The target is SixA, a bacterial phosphohistidine phosphatase: MTRRLYLLRHAKSSRDDPQLDDHERPLAPRGRKAARATARWIEEHGVRPDLVLCSSAARARATLDRVLPALGGPRVRVEPGLYHASANDLLERVRALPDEAAAVMLIGHNPGLQELARLLAPPGPATFPTGALATLETGVACWSALAAGGATLTALVLPRALRPD

The starting binder is a nanobody (VHH): QVQLQESGGGLVQAGGSLRLSCAASGSTFRIEIGGWYRQAPGKQREFVAISLTSYTYYAGSVKGRFTISRDNAKNTVYLQMNSLEPEDTAVYYCNVLIGNKDYWGQGTQVTVSA

Predicted complex (target, then binder):
Amino acid sequence: MTRRLYLLRHAKSSRDDPQLDDHERPLAPRGRKAARATARWIEEHGVRPDLVLCSSAARARATLDRVLPALGGPRVRVEPGLYHASANDLLERVRALPDEAAAVMLIGHNPGLQELARLLAPPGPATFPTGALATLETGVACWSALAAGGATLTALVLPRALRPD
Amino acid sequence: QVQLQESGGGLVQAGGSLRLSCAASGSTFRIEIGGWYRQAPGKQREFVAISLTSYTYYAGSVKGRFTISRDNAKNTVYLQMNSLEPEDTAVYYCNVLIGNKDYWGQGTQVTVSA
Repeated sequence: MTRRLYLLRHAKSSRDDPQLDDHERPLAPRGRKAARATARWIEEHGVRPDLVLCSSAARARATLDRVLPALGGPRVRVEPGLYHASANDLLERVRALPDEAAAVMLIGHNPGLQELARLLAPPGPATFPTGALATLETGVACWSALAAGGATLTALVLPRALRPD
Repeated sequence: QVQLQESGGGLVQAGGSLRLSCAASGSTFRIEIGGWYRQAPGKQREFVAISLTSYTYYAGSVKGRFTISRDNAKNTVYLQMNSLEPEDTAVYYCNVLIGNKDYWGQGTQVTVSA
């Protein structure tokens, strides 16, 4: 049985309003464009998670909104614990995933997402810019068995490499 | 241009210890992530240890015996290898992430005799 973990870094956010708390920063125009390109790639390549966990940050939720129509109707949970979660926090969360969900997407932040990809599928991606999507595959029988080096990086999608629709 | 200098390998008896070093030069950026890999004859290169920003992780076969660490002032990654076993015999490679690019060392031989 192949389990899949999709790691999506939120799209580029705006810093136009310096008075906004970080948690509330919205997407920039380039971020919205990149998220649409990522959504097209998701649809074309059949990325169909059973479950999506999304950071509570505004920029992560806005990224989710733009990719969700392409994801084929997953269950969705917005979790404050993913906001700037460390790689260790993310690994613990992944190891606690319901085993019925064979494919799960996390929408979150760096450095936690990049570091999680590098620890699970070392050496992993050297860059993980906003809007990037990584696919990790693992043969573990349950999520709690997933450990460092236990996955393979099978796809890395960088939004600058994608054409806008 | 970034250059990696690996050192500390050699021949050791089972139960012994070695410390590998991997020093990065030629960049103003510090090592962001460091790691060690190994390749035994006729086998694929395998993960040994990784040092993230705040956490370290190890392959199950070396956990408790090996320790990865960093000296940021020297831009160097270390692997302390204790309680060495003949099965640890391999060429060891460091890998470092600097400025969004991975660099690999040339490899250093570690040989553990029974």

The site on SixA combines helical residues (Asn88, Leu91, Glu115, Arg118 and Leu119) with loop residues around Pro122, Ala126 and Ala148. The nanobody meets it with CDR2, CDR3 and the framework aromatics Tyr37, Phe47 and Trp104. Numbering is sequential along each chain and follows no antibody scheme. All structures and binding effects described here are computed, and none has been measured. Each trial mutates the best design so far, called the template.

## Trial 1: Leu52Ser/Tyr55Arg/Tyr57Ile

In CDR2, Leu52 rests on target Glu115 and Tyr55 on target Asn88, while Tyr57 hydrogen-bonds to that asparagine and covers target Leu91, Leu119 and Ala148. Replacing all three is predicted to be severely damaging. No reliable binding pose emerges, perhaps because so much nonpolar surface disappears at once.

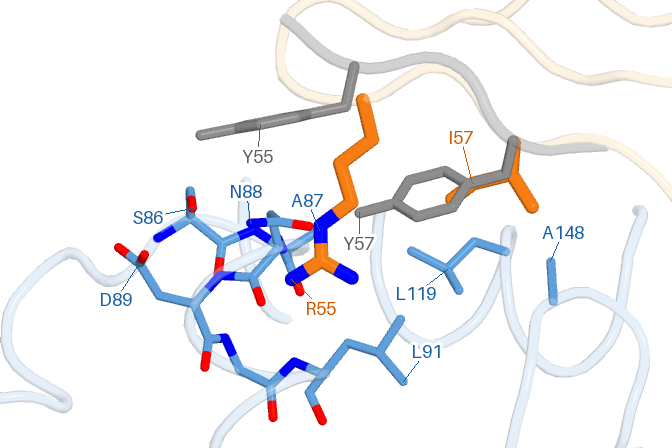
Tyr57Ile and Tyr55Arg overlaid on the template pose near target Asn88, Leu91 and Leu119, with old side chains gray, new ones orange and target residues blue. Only one of the repeated predictions is pictured each time, with dashes for its possible hydrogen bonds; the text counts only contacts that most of the models share.

## Trial 2: Asn95Tyr

Asn95 of CDR3 only grazes target Arg118 and Pro123. A tyrosine here is predicted to be highly damaging, leaving the nanobody without a credible placement. There may be too little room for an aromatic ring.

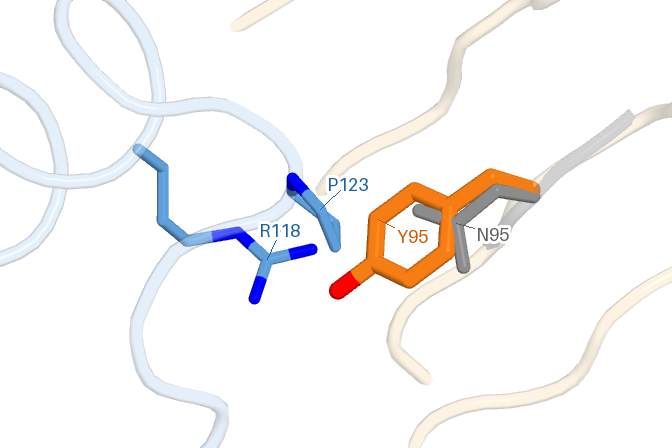
Asn95Tyr overlaid on the template pose beside target Arg118 and Pro123.

## Trial 3: Ile50Val/Tyr55Trp

This pair shortens binder Ile50, which lies against target Arg118 and Leu119, and enlarges the ring resting on target Asn88. The predicted effect is strongly damaging. The pose becomes uncertain, and either lost packing or added bulk could be responsible.

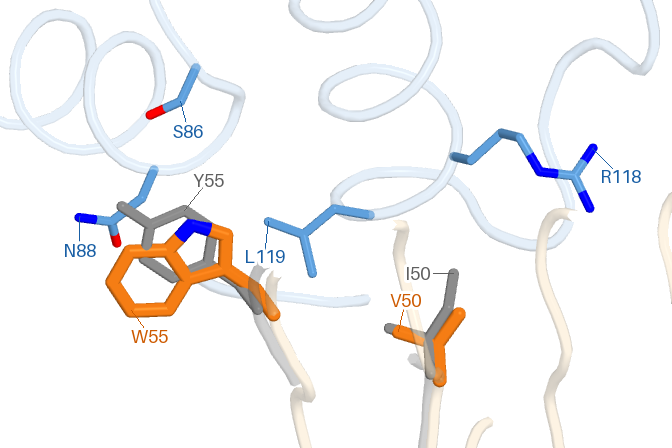
Tyr55Trp and Ile50Val with target Asn88, Arg118 and Leu119.

## Trial 4: Tyr55Ser

The binder ring that leans on target Asn88 gives way to a small polar side chain. This mutation is predicted to be advantageous and enters the template. Ser55 makes no lasting target contact, so contacts do not explain the gain; possibly removing the ring lets the rest of CDR2 settle more easily.

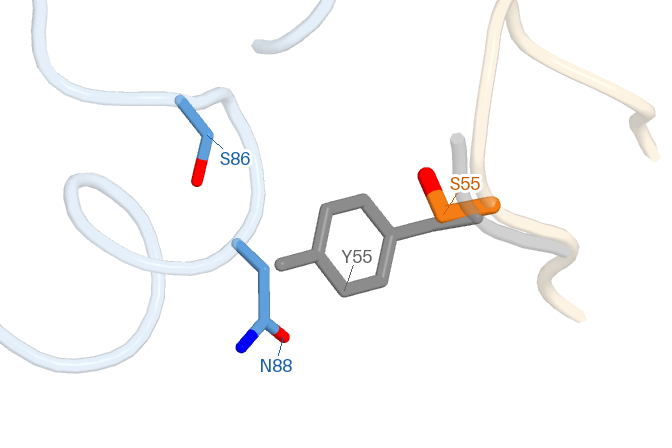
Tyr55Ser beside target Ser86 and Asn88.

## Trial 5: Leu97Glu/Asp102Arg

In CDR3, Leu97 sits against target Arg118 and Ala126, and Asp102 forms a salt bridge with the same arginine. Together the mutations are predicted to be severely damaging, and no dependable pose remains. Placing a positive charge near the arginine and a carboxylate in a nonpolar contact could both be costly.

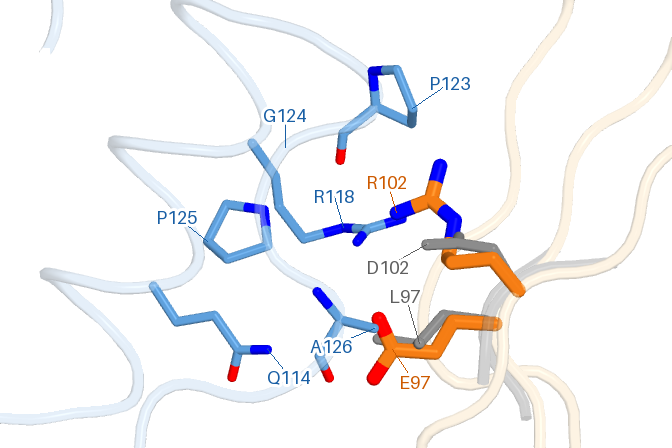
Leu97Glu and Asp102Arg overlaid on the template pose near target Arg118 and Ala126.

## Trial 6: Ser54Lys/Tyr57Phe

Binder Ser54 has no stable partner, whereas Tyr57 hydrogen-bonds to target Asn88 and contacts target Leu91, Leu119 and Ala148. The pair is predicted to be advantageous, and both mutations join Ser55 in the template. Phe57 loses the hydrogen bond but packs against all four residues, while Lys54 stays free. A plain ring may suit this largely hydrophobic patch, although neither mutation is tested alone.

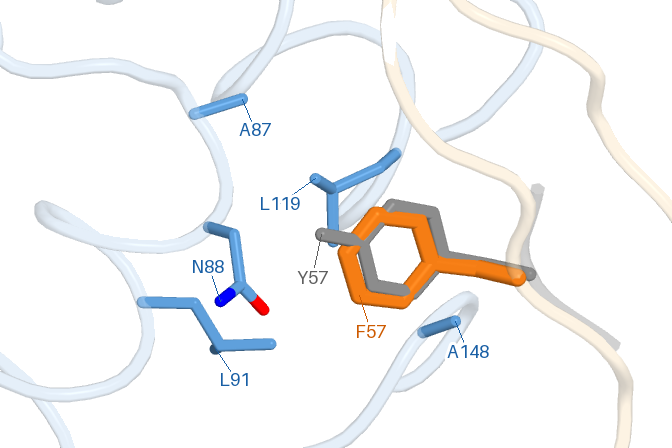
Tyr57Phe among target Asn88, Leu91, Leu119 and Ala148.

## Trial 7: Phe29Gly

Phe29 in CDR1 has no persistent contact with SixA. Removing its side chain is predicted to be tolerated, with essentially no change, and the template is kept. Gly29 also stays clear of the target. Elsewhere, binder Asn95 gains a hydrogen bond to target Arg118 and binder Asn100 settles on target Thr127, so extra contacts need not mean a better design.

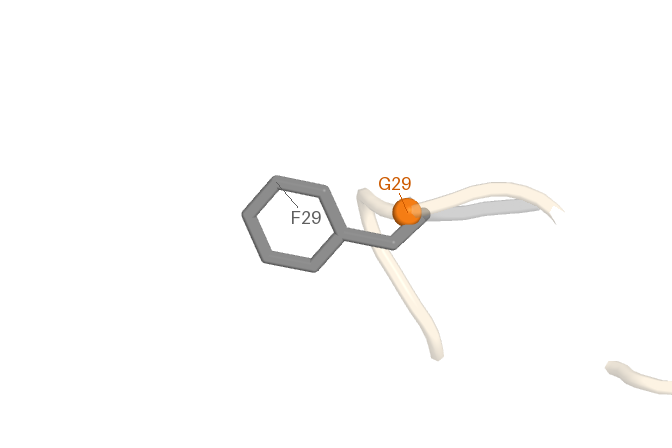
Phe29Gly, with no target residue close enough to be drawn.

## Trial 8: Ile50Thr/Leu52Pro

Binder Ile50 contacts target Arg118 and Leu119, and binder Leu52 now spans target Glu115 and Leu119. The double mutation is predicted to be very damaging, yielding no well-defined complex. Threonine brings polarity into a packed region and proline restricts the backbone, either of which might disturb CDR2.

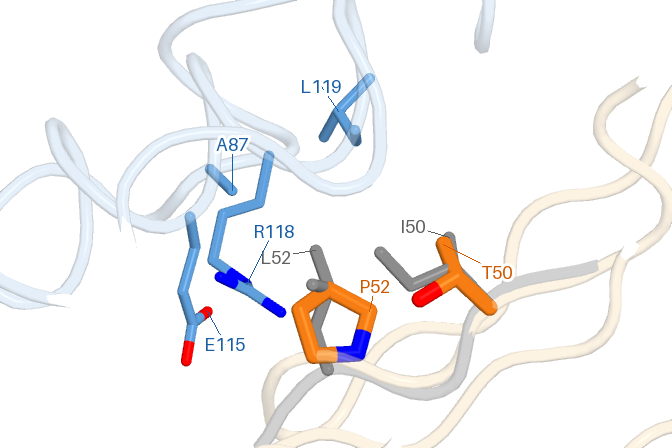
Ile50Thr and Leu52Pro overlaid on the template pose near target Glu115, Arg118 and Leu119.

## Trial 9: Glu32Asp/Ser55Asp

Neither Glu32 in CDR1 nor Ser55 in CDR2 consistently reaches the target. Aspartate at both positions is predicted to be tolerated but neutral, and is not carried forward. Asp32 remains out of contact, Asp55 brushes target Asn88, and binder Asn100 again meets target Thr127. Both positions appear able to accommodate a short acidic side chain.

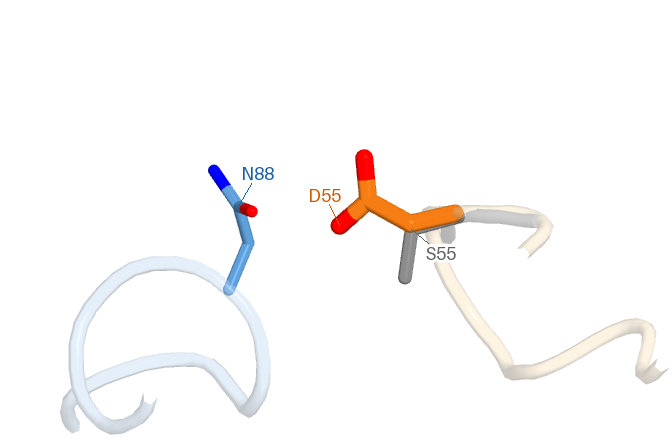
Ser55Asp beside target Asn88.

## Trial 10: Ile50Leu/Asn100Ser

Binder Ile50 lies on target Arg118 and Leu119, while Asn100 of CDR3 skims target Ala126 and Thr127. This combination is predicted to be damaging. Leu50 keeps the contact with the leucine but loses the arginine, and Ser100 touches as lightly as its predecessor. The pattern suggests that isoleucine's branching matters, without isolating it.

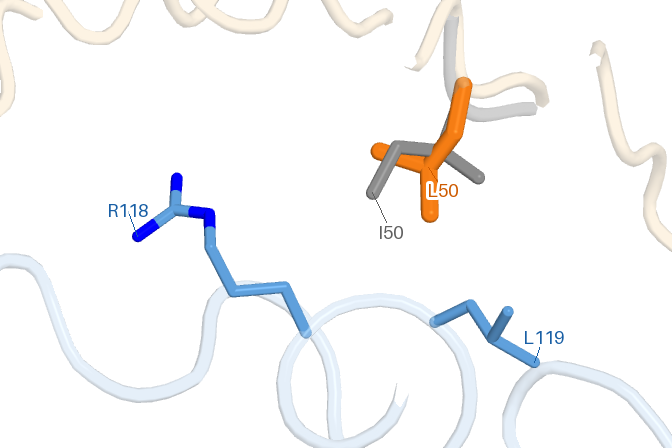
Ile50Leu against target Arg118 and Leu119.

## Trial 11: Leu97Glu

Binder Leu97, which adjoins target Arg118 and Ala126, now changes alone. Glutamate is predicted to be severely damaging even with binder Asp102 intact, and the pose is unresolved. Although an acid might seem a natural partner for arginine, this position probably needs nonpolar packing.

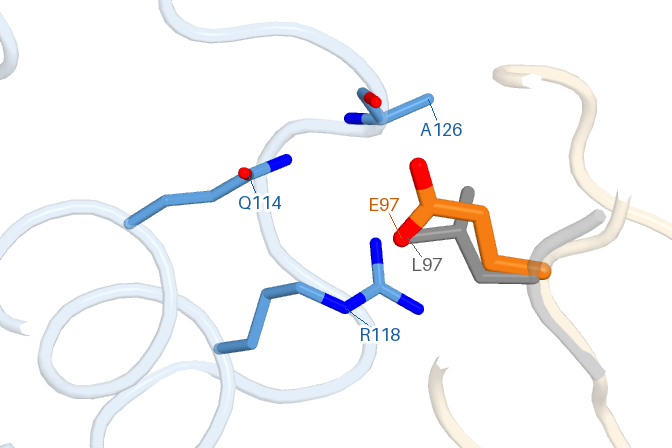
Leu97Glu overlaid on the template pose near target Gln114, Arg118 and Ala126.

## Trial 12: Ile33Val/Leu52Ile

Ile33 of CDR1 rests on target Arg118, and Leu52 of CDR2 on target Glu115 and Leu119. Conservative as they are, these mutations are predicted to be highly damaging. Val33 still reaches the arginine, but Ile52 retains only the glutamate. Losing the hydrophobic contact with target Leu119 is a plausible cause.

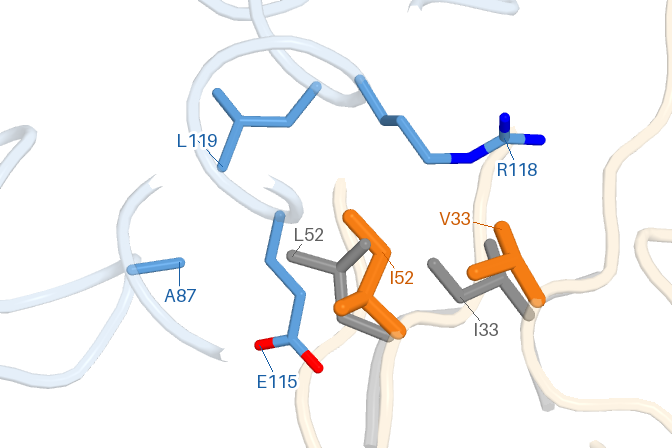
Leu52Ile and Ile33Val with target Glu115, Arg118 and Leu119.

## Trial 13: Thr53Tyr/Asn100Ile/Asp102Gln

Binder Thr53 hydrogen-bonds to target Glu115 through both backbone and side chain. In CDR3, Asn100 lightly touches target Ala126 and Thr127, and Asp102 pairs with target Arg118. Changing all three is predicted to be strongly damaging. No trustworthy pose results, possibly because the threonine hydroxyl and the aspartate charge are removed together.

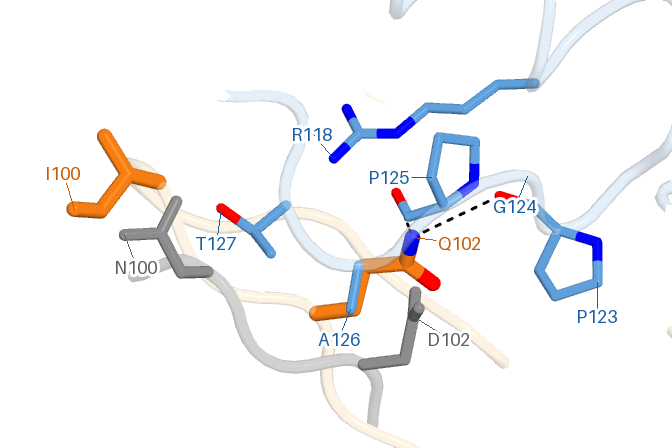
Asp102Gln and Asn100Ile near target Arg118, Ala126 and Thr127.

## Trial 14: Phe57Leu/Leu97Val/Lys101Leu

Binder Phe57 covers the patch around target Leu91 and Leu119. In CDR3, Leu97 meets target Arg118 and Ala126, and Lys101 just reaches that alanine. The variant is predicted to be very damaging and cannot be placed reliably. Smaller side chains at 57 and 97 may leave gaps despite remaining hydrophobic.

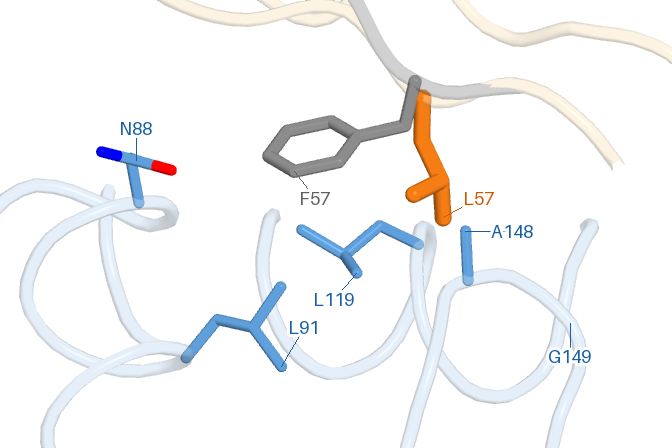
Phe57Leu overlaid on the template pose among target Asn88, Leu91, Leu119 and Ala148.

## Trial 15: Ile33Trp/Ile50Thr/Asn100Glu

Both binder isoleucines contact target Arg118, with Ile50 also on target Leu119, while binder Asn100 grazes target Ala126 and Thr127. The prediction is for a severely damaging effect, with no settled binding mode. Crowding by tryptophan or poorer packing by threonine could contribute, but the three effects cannot be separated.

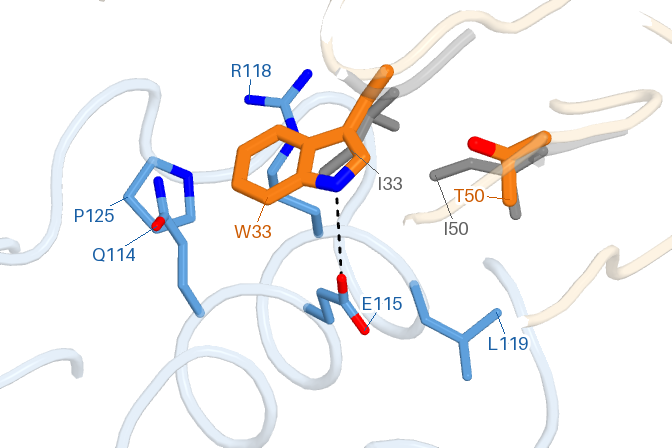
Ile33Trp and Ile50Thr near target Glu115, Arg118 and Leu119.

## Trial 16: Leu52Ile/Asn100Leu

Binder Leu52 bridges target Glu115 and Leu119, and binder Asn100 sits at the edge of target Ala126 and Thr127. This pair is predicted to be highly damaging, and its pose is uncertain. Leu52Ile has now fared poorly with two different partners, which strengthens the inference that leucine's shape matters here.

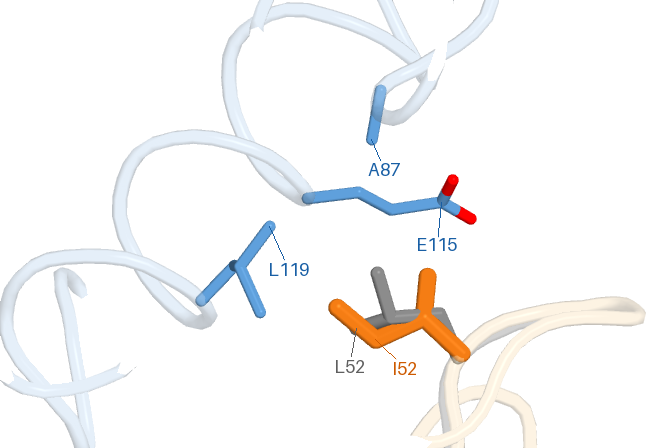
Leu52Ile with target Ala87, Glu115 and Leu119.

## Trial 17: Phe29Gly/Ile33Ser/Ser55Asp

Of these three binder residues, only Ile33 has a steady contact, against target Arg118. The combination is predicted to be advantageous and becomes the template. Ser33 hydrogen-bonds to that arginine, and Asp55 packs against target Asn88 and hydrogen-bonds to its backbone. Gly29 remains uninvolved, while binder Asn100 rests on target Thr127. Because Phe29Gly and Ser55Asp appear in earlier neutral variants, Ile33Ser is a likely contributor, although the mutations may act jointly.

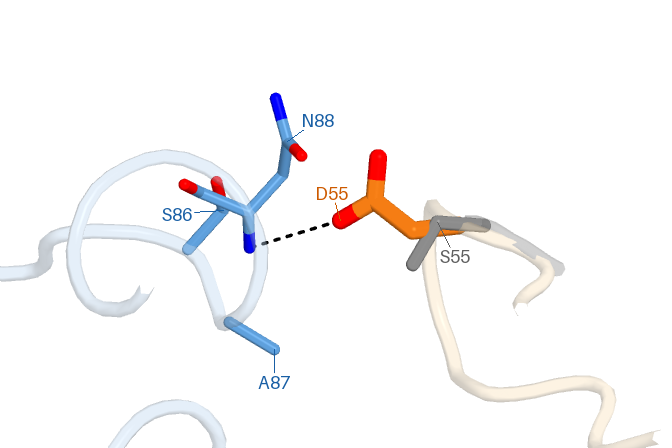
Ser55Asp beside target Ser86, Ala87 and Asn88.

## The resulting design and what SixA favors

The best design overall carries Phe29Gly/Ile33Ser/Ser54Lys/Tyr55Asp/Tyr57Phe: QVQLQESGGGLVQAGGSLRLSCAASGSTGRIESGGWYRQAPGKQREFVAISLTKDTFYAGSVKGRFTISRDNAKNTVYLQMNSLEPEDTAVYYCNVLIGNKDYWGQGTQVTVSA

It is predicted to be far better than the starting nanobody, and its interface is modelled with confidence.

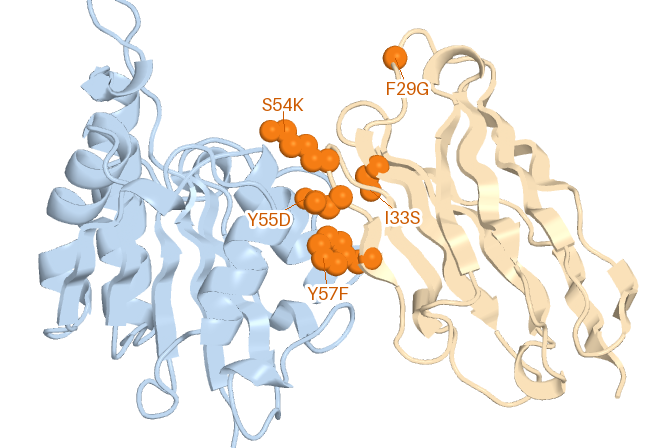
The whole final complex, with SixA pale blue, the nanobody pale orange and side chains that differ from the start as orange spheres.

The predictions favor a binder that surrounds target Arg118 with mixed chemistry: an acid at 102, a small hydrogen-bonding residue at 33, and nonpolar packing from Ile50 and Leu97. In CDR2, they favor leucine at 52 across target Glu115 and Leu119, threonine at 53 bonded to that glutamate, and an aromatic ring at 57 over target Leu91, Leu119 and Ala148. Binder position 55, beside target Asn88, does best with a small polar residue such as serine or aspartate. Framework Tyr37, Phe47 and Trp104 cover target Pro122 and Pro123, though no trial tests them.

The clearest things to avoid, each isolated by a single mutation, are tyrosine at binder position 95 and glutamate at 97. Evidence from combined mutations also argues against removing the charge at 102, replacing the ring at 57, or adding aromatic bulk at 33, 53 or 55. At 50 and 52, even exchanging leucine and isoleucine accompanies a poorer prediction, suggesting that this surface requires a particular side-chain shape as well as hydrophobicity.